Fitting a nanobody to a WYL domain-containing protein

A surface that mixes arginines, serine-rich loops and aromatic rings poses a chemical problem: a binder must cover the greasy parts without leaving buried polar groups unpartnered. This nanobody faced such a site on a WYL domain-containing protein.

Target sequence: MNETEIRRAIQNKLIVEFTYSNHLRVVEPHVLGVCNGSKQILGYQVAGQSSSGGLPEWRRFDLARMSNFRVTTETFPGRRPFPSGQHSPWDQELEIVPA

Starting nanobody: EVQLVESGGGLVQPGGSLRLSCAASGFTFSSDNMYWVRQAPGKGLEWVSEINYNTGSTKYPQSVRGRFTISRDNAKNTLYLQMNSLRPEDTAVYYCAKITFDEEPDGAQPLRLVRGQGTLVTVSS

Predicted structure:
């Protein structure tokens, strides 16, 4: 189960890696929440690949679609000035990166 | 569909004040962070203000801090920007904005800024 490790990474400002639709994602995890019955993260993807090629970029990822998830030892500074880590609505906000 | 309609722009002298309004519809306004952004002639978009939907906390860049105040009225689905001590460099089209997420073919949802048509603020003596 990735949720406990995702919360740890958010709380400790640690970069995570995972595969999502056959692309490696290197991501700062900023928010874990529930939207439409699904657990998702809002993350800042800083490296890896995406089908659009846009990096770095804020992305939401569904936990159920992640594979090869791991928490790295690399830290990130925390909340970014704009947009903030709460820049979209959630049905339930489970974890947010500390200030 | 999301609709954001800005109003309240105009011509003012340096040191003057204006209050911008943004009428919002097509989404649950009270559950979204809202933003003001602006675009000066020949420049890119600049973030001006953010208000958090949950805590009500506000953020500003240093260029406007202490002069601009974002606020919202959830009962009226309306966002406001009070602009005081206006300067010529504040001249821009001001947009009310929210953030949404598109869908890429790979299922990830990159951030997209949704904004209205804007309202022109001209600060000139």
């Amino acid at each position: 189960m990735n949720e406990t490790e995702i919360r740890r990474a958010i709380q400790n400002k640690l970069i995570v890696e995972f595969t999502y639709s056959n692309h490696l994602r290197v991501v700062e995890p900023h928010v874990l929440g529930v939207c439409n019955g699904s657990k998702q993260i809002l993350g800042y993807q800083v490296a890896g690949q995406s089908s659009s090629g846009g990096l770095p970029e804020w992305r939401r990822f569904d936990l159920a679609r992640m594979s090869n998830f791991r928490v790295t030892t690399e830290t990130f500074p925390g909340r970014r000035p704009f947009p903030s880590g709460q820049h979209s609505p959630w049905d339930q906000e489970l974890e947010i990166v500390p200030a | 569909e999301v609709q954001l309609v800005e109003s309240g722009g105009g011509l003012v002298q340096p040191g003057g004040s204006l209050r911008l309004s943004c009428a919002a519809s097509g989404f649950t306004f009270s559950s979204d962070n809202m933003y003001w952004v602006r675009q000066a002639p020949g420049k890119g978009l600049e973030w001006v203000s953010e208000i958090n939907y949950n805590t009500g906390s506000t953020k500003y860049p240093q260029s406007v801090r202490g002069r601009f105040t974002i606020s919202r009225d959830n009962a009226k689905n309306t966002l406001y920007l009070q602009m005081n001590s206006l300067r010529p460099e504040d001249t821009a089209v001001y947009y009310c904005a929210k953030i949404t997420f598109d869908e890429e073919p790979d299922g990830a949802q990159p951030l997209r800024l949704v904004r209205g048509q804007g309202t022109l603020v001209t600060v000139s003596s």

Every structure and outcome here reflects a computed view of the interface, not a laboratory measurement. Numbering runs sequentially along each chain rather than by an antibody scheme.

1. Predicted affinity for the Asp106→Ser mutant fell below that of the start. In the binder's CDR3 loop, Asp106 had formed a salt bridge with target Arg25 and hydrogen bonds with target Ser51. Short, neutral serine probably could not sustain that network, though the mutant yielded no reliable structure to inspect.

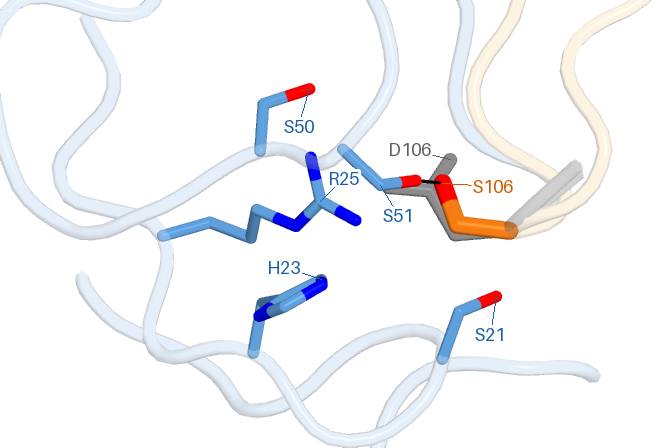
Asp106→Ser, with the old side chain gray, the new one orange, and target residues including Arg25 and Ser51 blue. Only one of the repeated predictions is pictured each time, with dashes for its possible hydrogen bonds; only those that persist from model to model count as bonds in the text.

2. Binding was modelled for Ser31→Gly + Glu104→Tyr, which weakened it. Ser31 in CDR1 had only grazed target Pro89, whereas Glu104 in CDR3 had paired with target Arg59 and hydrogen-bonded to target Ser52. The lost charge was the likelier cause, but neither change was tested alone.

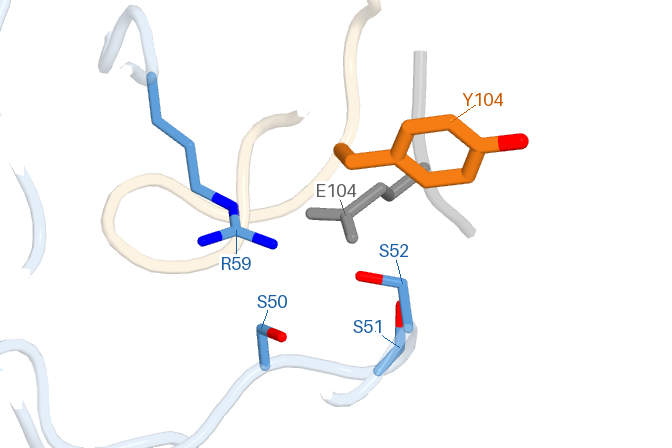
Glu104→Tyr, overlaid on the earlier pose beside target Ser52 and Arg59.

3. The Phe101→Asn mutant was predicted to bind worse. This CDR3 ring had rested against target Leu42, Arg60 and Ser88. The mutant could not be placed reliably, but a small polar amide would presumably cover that patch poorly.

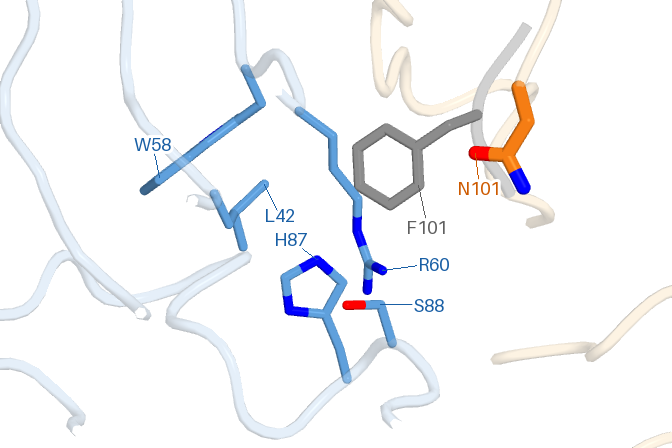
Phe101→Asn beside target Leu42, Arg60 and Ser88.

4. Under Tyr35→Ala + Phe101→Ser, computed binding was worse. Binder Tyr35 had lain against target Phe82 and His87, so two contacting rings disappeared together. Lost packing plausibly explained the decline.

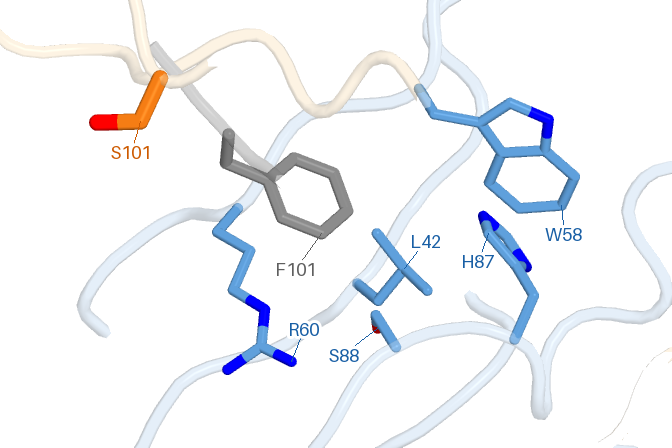
Phe101→Ser beside target Leu42, Trp58 and Arg60.

5. As a result of Glu104→Asp + Gln109→Leu, predicted affinity was lost. Aspartate kept the charge but may have been too short to reach target Arg59. Gln109 in CDR3 had bonded to target Arg60 backbone to backbone, which leucine could also do, so its role was unclear.

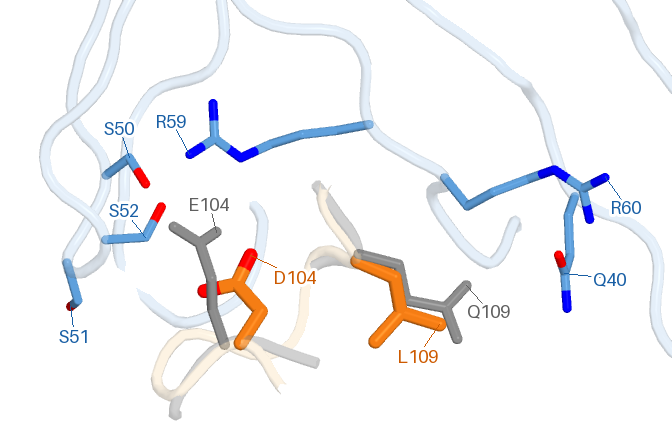
Glu104→Asp + Gln109→Leu near target Ser52, Arg59 and Arg60.

6. Modelling suggested that Asn33→Asp + Asp106→Pro loosened binding. Asn33 in CDR1 had hydrogen-bonded to the backbone of target Gln86, and binder Asp106 had used its own backbone to engage target Ser21 and Arg65. Proline removed a carboxylate and may have distorted CDR3, although no dependable pose emerged.

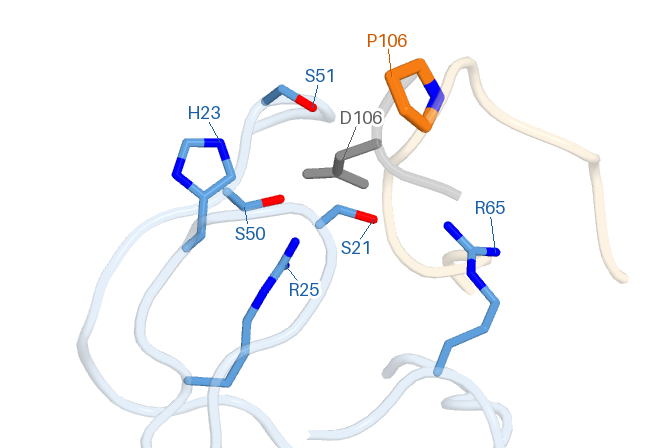
Asp106→Pro near target Ser21, Arg25 and Arg65.

7. Predicted affinity for Ser31→Met + Pro105→Ser + Ala108→Ile went down. The first two positions had only brushed the target, while Ala108 in CDR3 had nestled against target Tyr20 and Phe61. Branched isoleucine may have crowded a space suited to a methyl group, and losing proline may have slackened the loop.

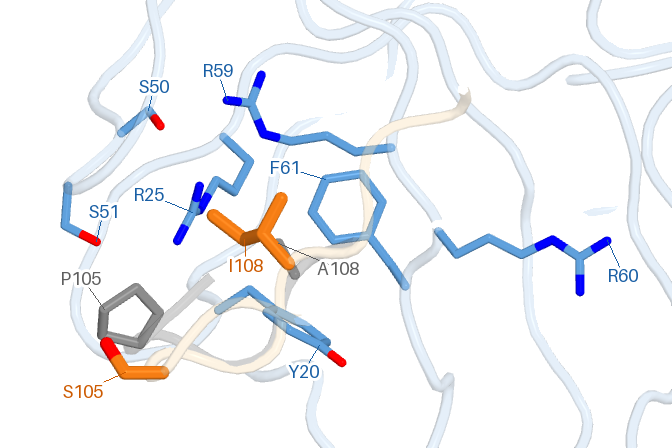
Pro105→Ser + Ala108→Ile near target Tyr20, Ser51 and Phe61.

8. Binding was computed for Leu111→Tyr, which hurt it. Leu111 in CDR3 had touched target Trp58 and His87 while pairing with the backbone of Trp58. The new arrangement was uncertain, but a rigid, bulkier ring probably fitted less well.

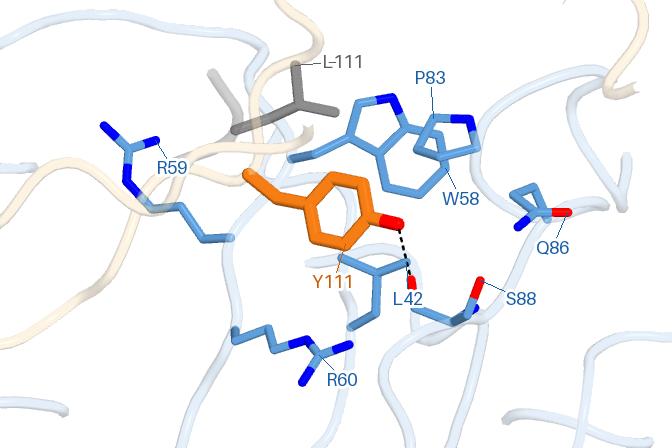
Leu111→Tyr near target Trp58 and Pro83.

9. The Asn33→His + Ile99→Tyr + Gly107→Lys mutant was expected to bind worse. Binder Asn33 and Ile99 had both leaned on target His87, and Gly107 in CDR3 had skimmed target Tyr20 and Arg65. Crowding at the histidine or repulsion from the arginine were both possible, with no trustworthy pose to decide between them.

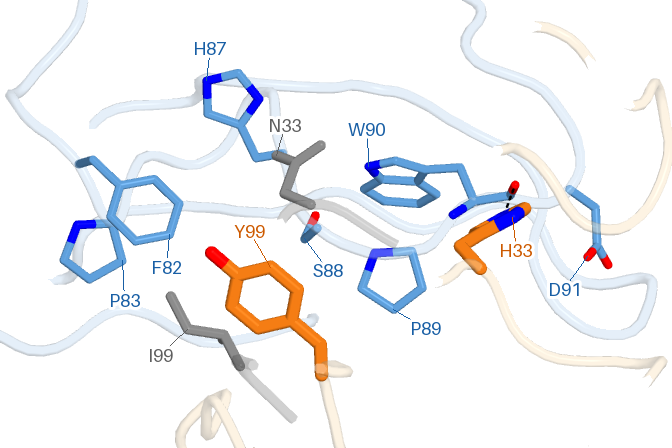
Asn33→His + Ile99→Tyr near target Phe82, His87 and Pro89.

10. Under Asn33→Gln + Phe101→Arg + Ala108→Ile, modelled binding was worse. This mutant lengthened the amide facing target Gln86, put positive charge where a ring had met target Arg60, and again added bulk beside target Tyr20. Any of these could have contributed.

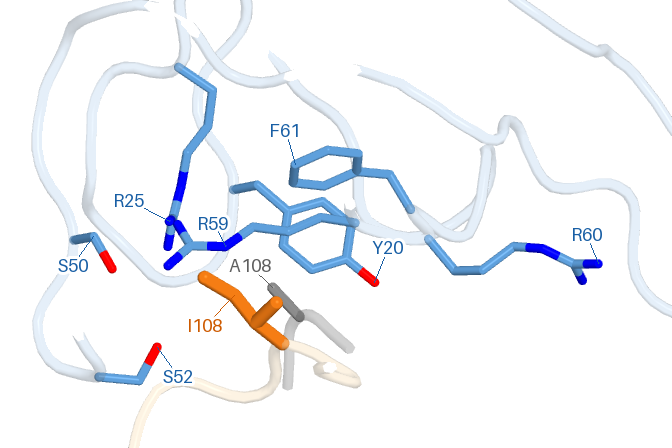
Ala108→Ile near target Tyr20 and Phe61.

11. With Gly107→Thr + Leu111→Asp, predicted affinity was lost, and the pose became uncertain. Burying aspartate against target Trp58 would likely be costly, while threonine may have restricted a bend that glycine allowed. The starting nanobody remained the best design so far.

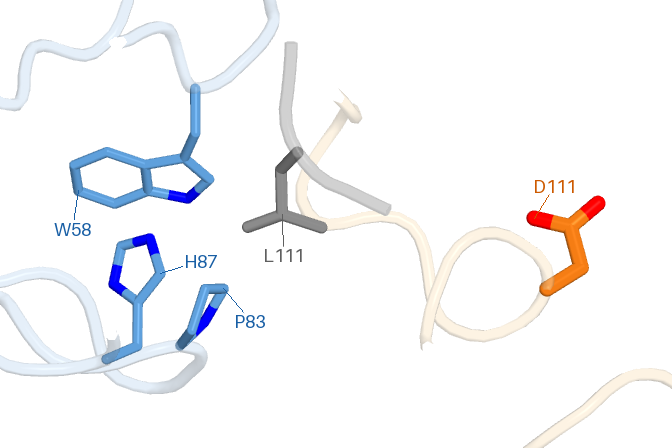
Leu111→Asp, overlaid on the earlier pose near target Trp58, Pro83 and His87.

12. The modelled complex suggested that Asn33→Tyr + Asn52→Asp + Thr55→Gly left binding about the same. Binder Tyr33 kept the hydrogen bond to the backbone of target Gln86 and added packing against that residue. In CDR2, Asp52 lost asparagine's bond to the same glutamine, and position 55 made no lasting contact either way. Gain and loss may have cancelled, and the changes were not kept.

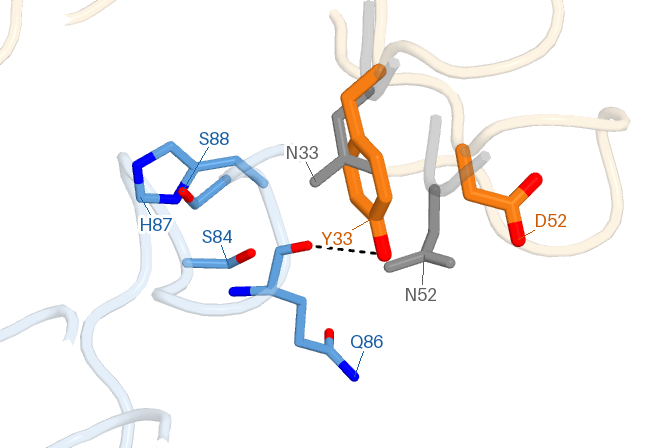
Asn33→Tyr + Asn52→Asp near target Gln86 and His87.

13. Predicted affinity for Ser31→Lys + Tyr35→Leu + Asp106→Lys stayed about level. Binder Lys106 gave up aspartate's polar network, Leu35 held target His87 but not Phe82, and Lys31 remained peripheral. However, the nanobody shifted, bringing its Val37 and Leu113 onto target Phe82. That packing may have compensated, a reminder that a residue's value can depend on the pose. This mutant was also set aside.

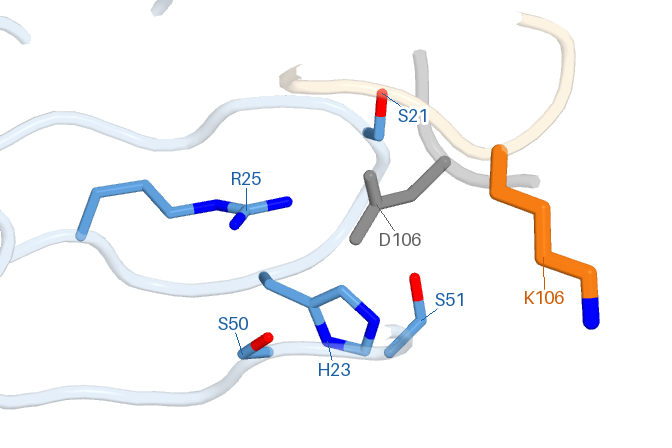
Asp106→Lys near target Ser21, Arg25 and Ser51.

14. Binding was modelled for Asn33→Tyr + Lys59→Val + Phe101→Trp, which helped it. Binder Tyr33 again added packing on target Gln86. In CDR2, Lys59 had scarcely reached the target, whereas valine settled against target Pro81 and Phe82, a nonpolar match. Binder Trp101 spread across target Leu42, Trp58, Arg59, Arg60 and His87. No single change could be credited, and all three were carried forward.

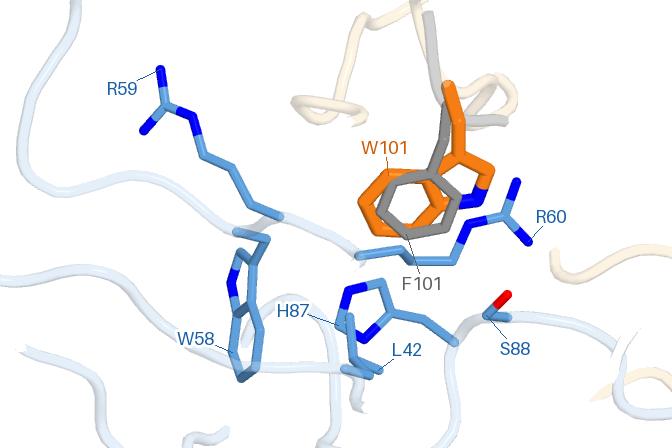
Phe101→Trp among target Leu42, Trp58, Arg60 and His87.

15. The Pro110→Ala + Leu111→Met mutant was predicted to bind better than mutant 14. In CDR3, alanine touched target Arg59 more lightly than proline had, while methionine kept leucine's contacts with target Trp58 and Pro83. These local contacts did not explain the gain. Added flexibility may have let the interface settle, since binder Tyr53 now met target Pro89 and the backbone of binder Gly107 bonded to target Arg65. Both changes were kept.

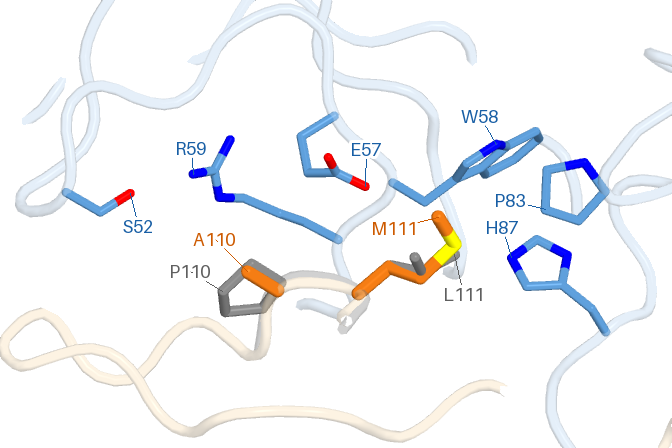
Pro110→Ala + Leu111→Met near target Trp58, Arg59 and Pro83.

16. Under Glu103→Gly + Pro105→Leu + Met111→Lys, computed binding was far worse than for the best design so far, with no credible pose. In CDR3, Glu103 had lacked a steady partner, Pro105 had rested on target Ser51, and Met111 had lain against target Trp58 and Pro83. A charge on that nonpolar patch was a likely culprit, though the other changes could have destabilized the loop. None was kept.

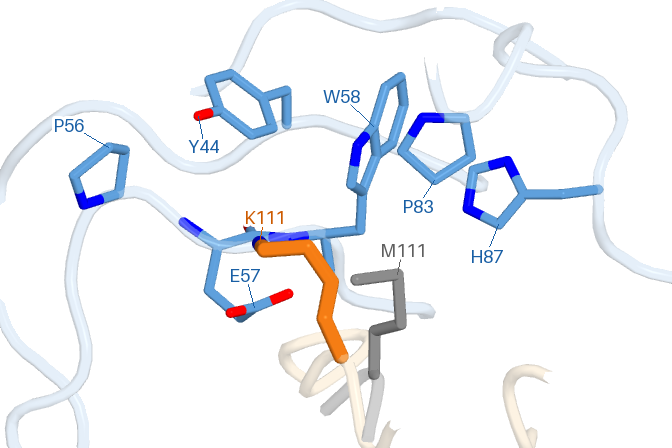
Met111→Lys, overlaid on the earlier pose near target Trp58 and Pro83.

17. As a result of Trp101→Phe, predicted affinity was gained over mutant 15, and the reversal was kept. The smaller ring reached the same target residues and perhaps fitted more comfortably. Binder Tyr33 gained contact with target Ser88, while binder Gln109 lost packing and a side-chain bond to target Arg60. The result hinted that mutant 14 had owed its advantage to its other changes.

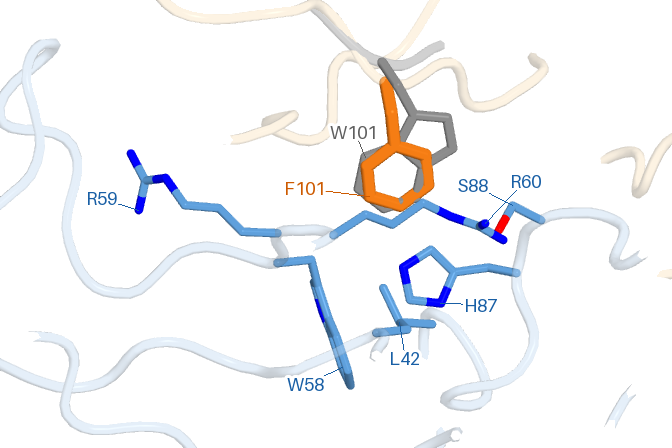
Trp101→Phe among target Leu42, Trp58, Arg60 and Ser88.

Mutant 17 was the best design overall. It differed from the start by Asn33→Tyr + Lys59→Val + Pro110→Ala + Leu111→Met and was predicted to bind far better, with a confidently modelled interface.

Final nanobody: EVQLVESGGGLVQPGGSLRLSCAASGFTFSSDYMYWVRQAPGKGLEWVSEINYNTGSTVYPQSVRGRFTISRDNAKNTLYLQMNSLRPEDTAVYYCAKITFDEEPDGAQAMRLVRGQGTLVTVSS

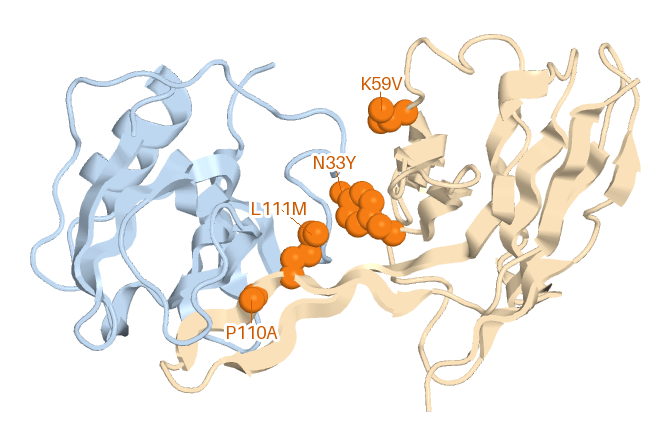
The final complex, with the target pale blue, the binder pale orange, and side chains that differ from the start as orange spheres.

For this target, the predictions favored a CDR3 that combined acids with close packing. Binder Glu104 and Asp106 paired with target Arg59 and Arg25, while the backbone at binder positions 109 and 111 bonded to the target's strand. Packing was best served by phenylalanine at binder position 101, a small residue at 108, and flexible, nonpolar methionine at 111 alongside Ala110. Elsewhere, they favored binder Tyr33 against target Gln86 and His87, binder Glu50 bonded to target Ser84, and the binder's nonpolar Trp47 and Val59 around target Phe82.

The predictions disfavored polar replacements at binder position 101, tyrosine at 111, and uncompensated loss of Asp106. On the weaker evidence of combined changes, they also argued against charge at 111, bulk at 107 or 108, and replacing Glu104.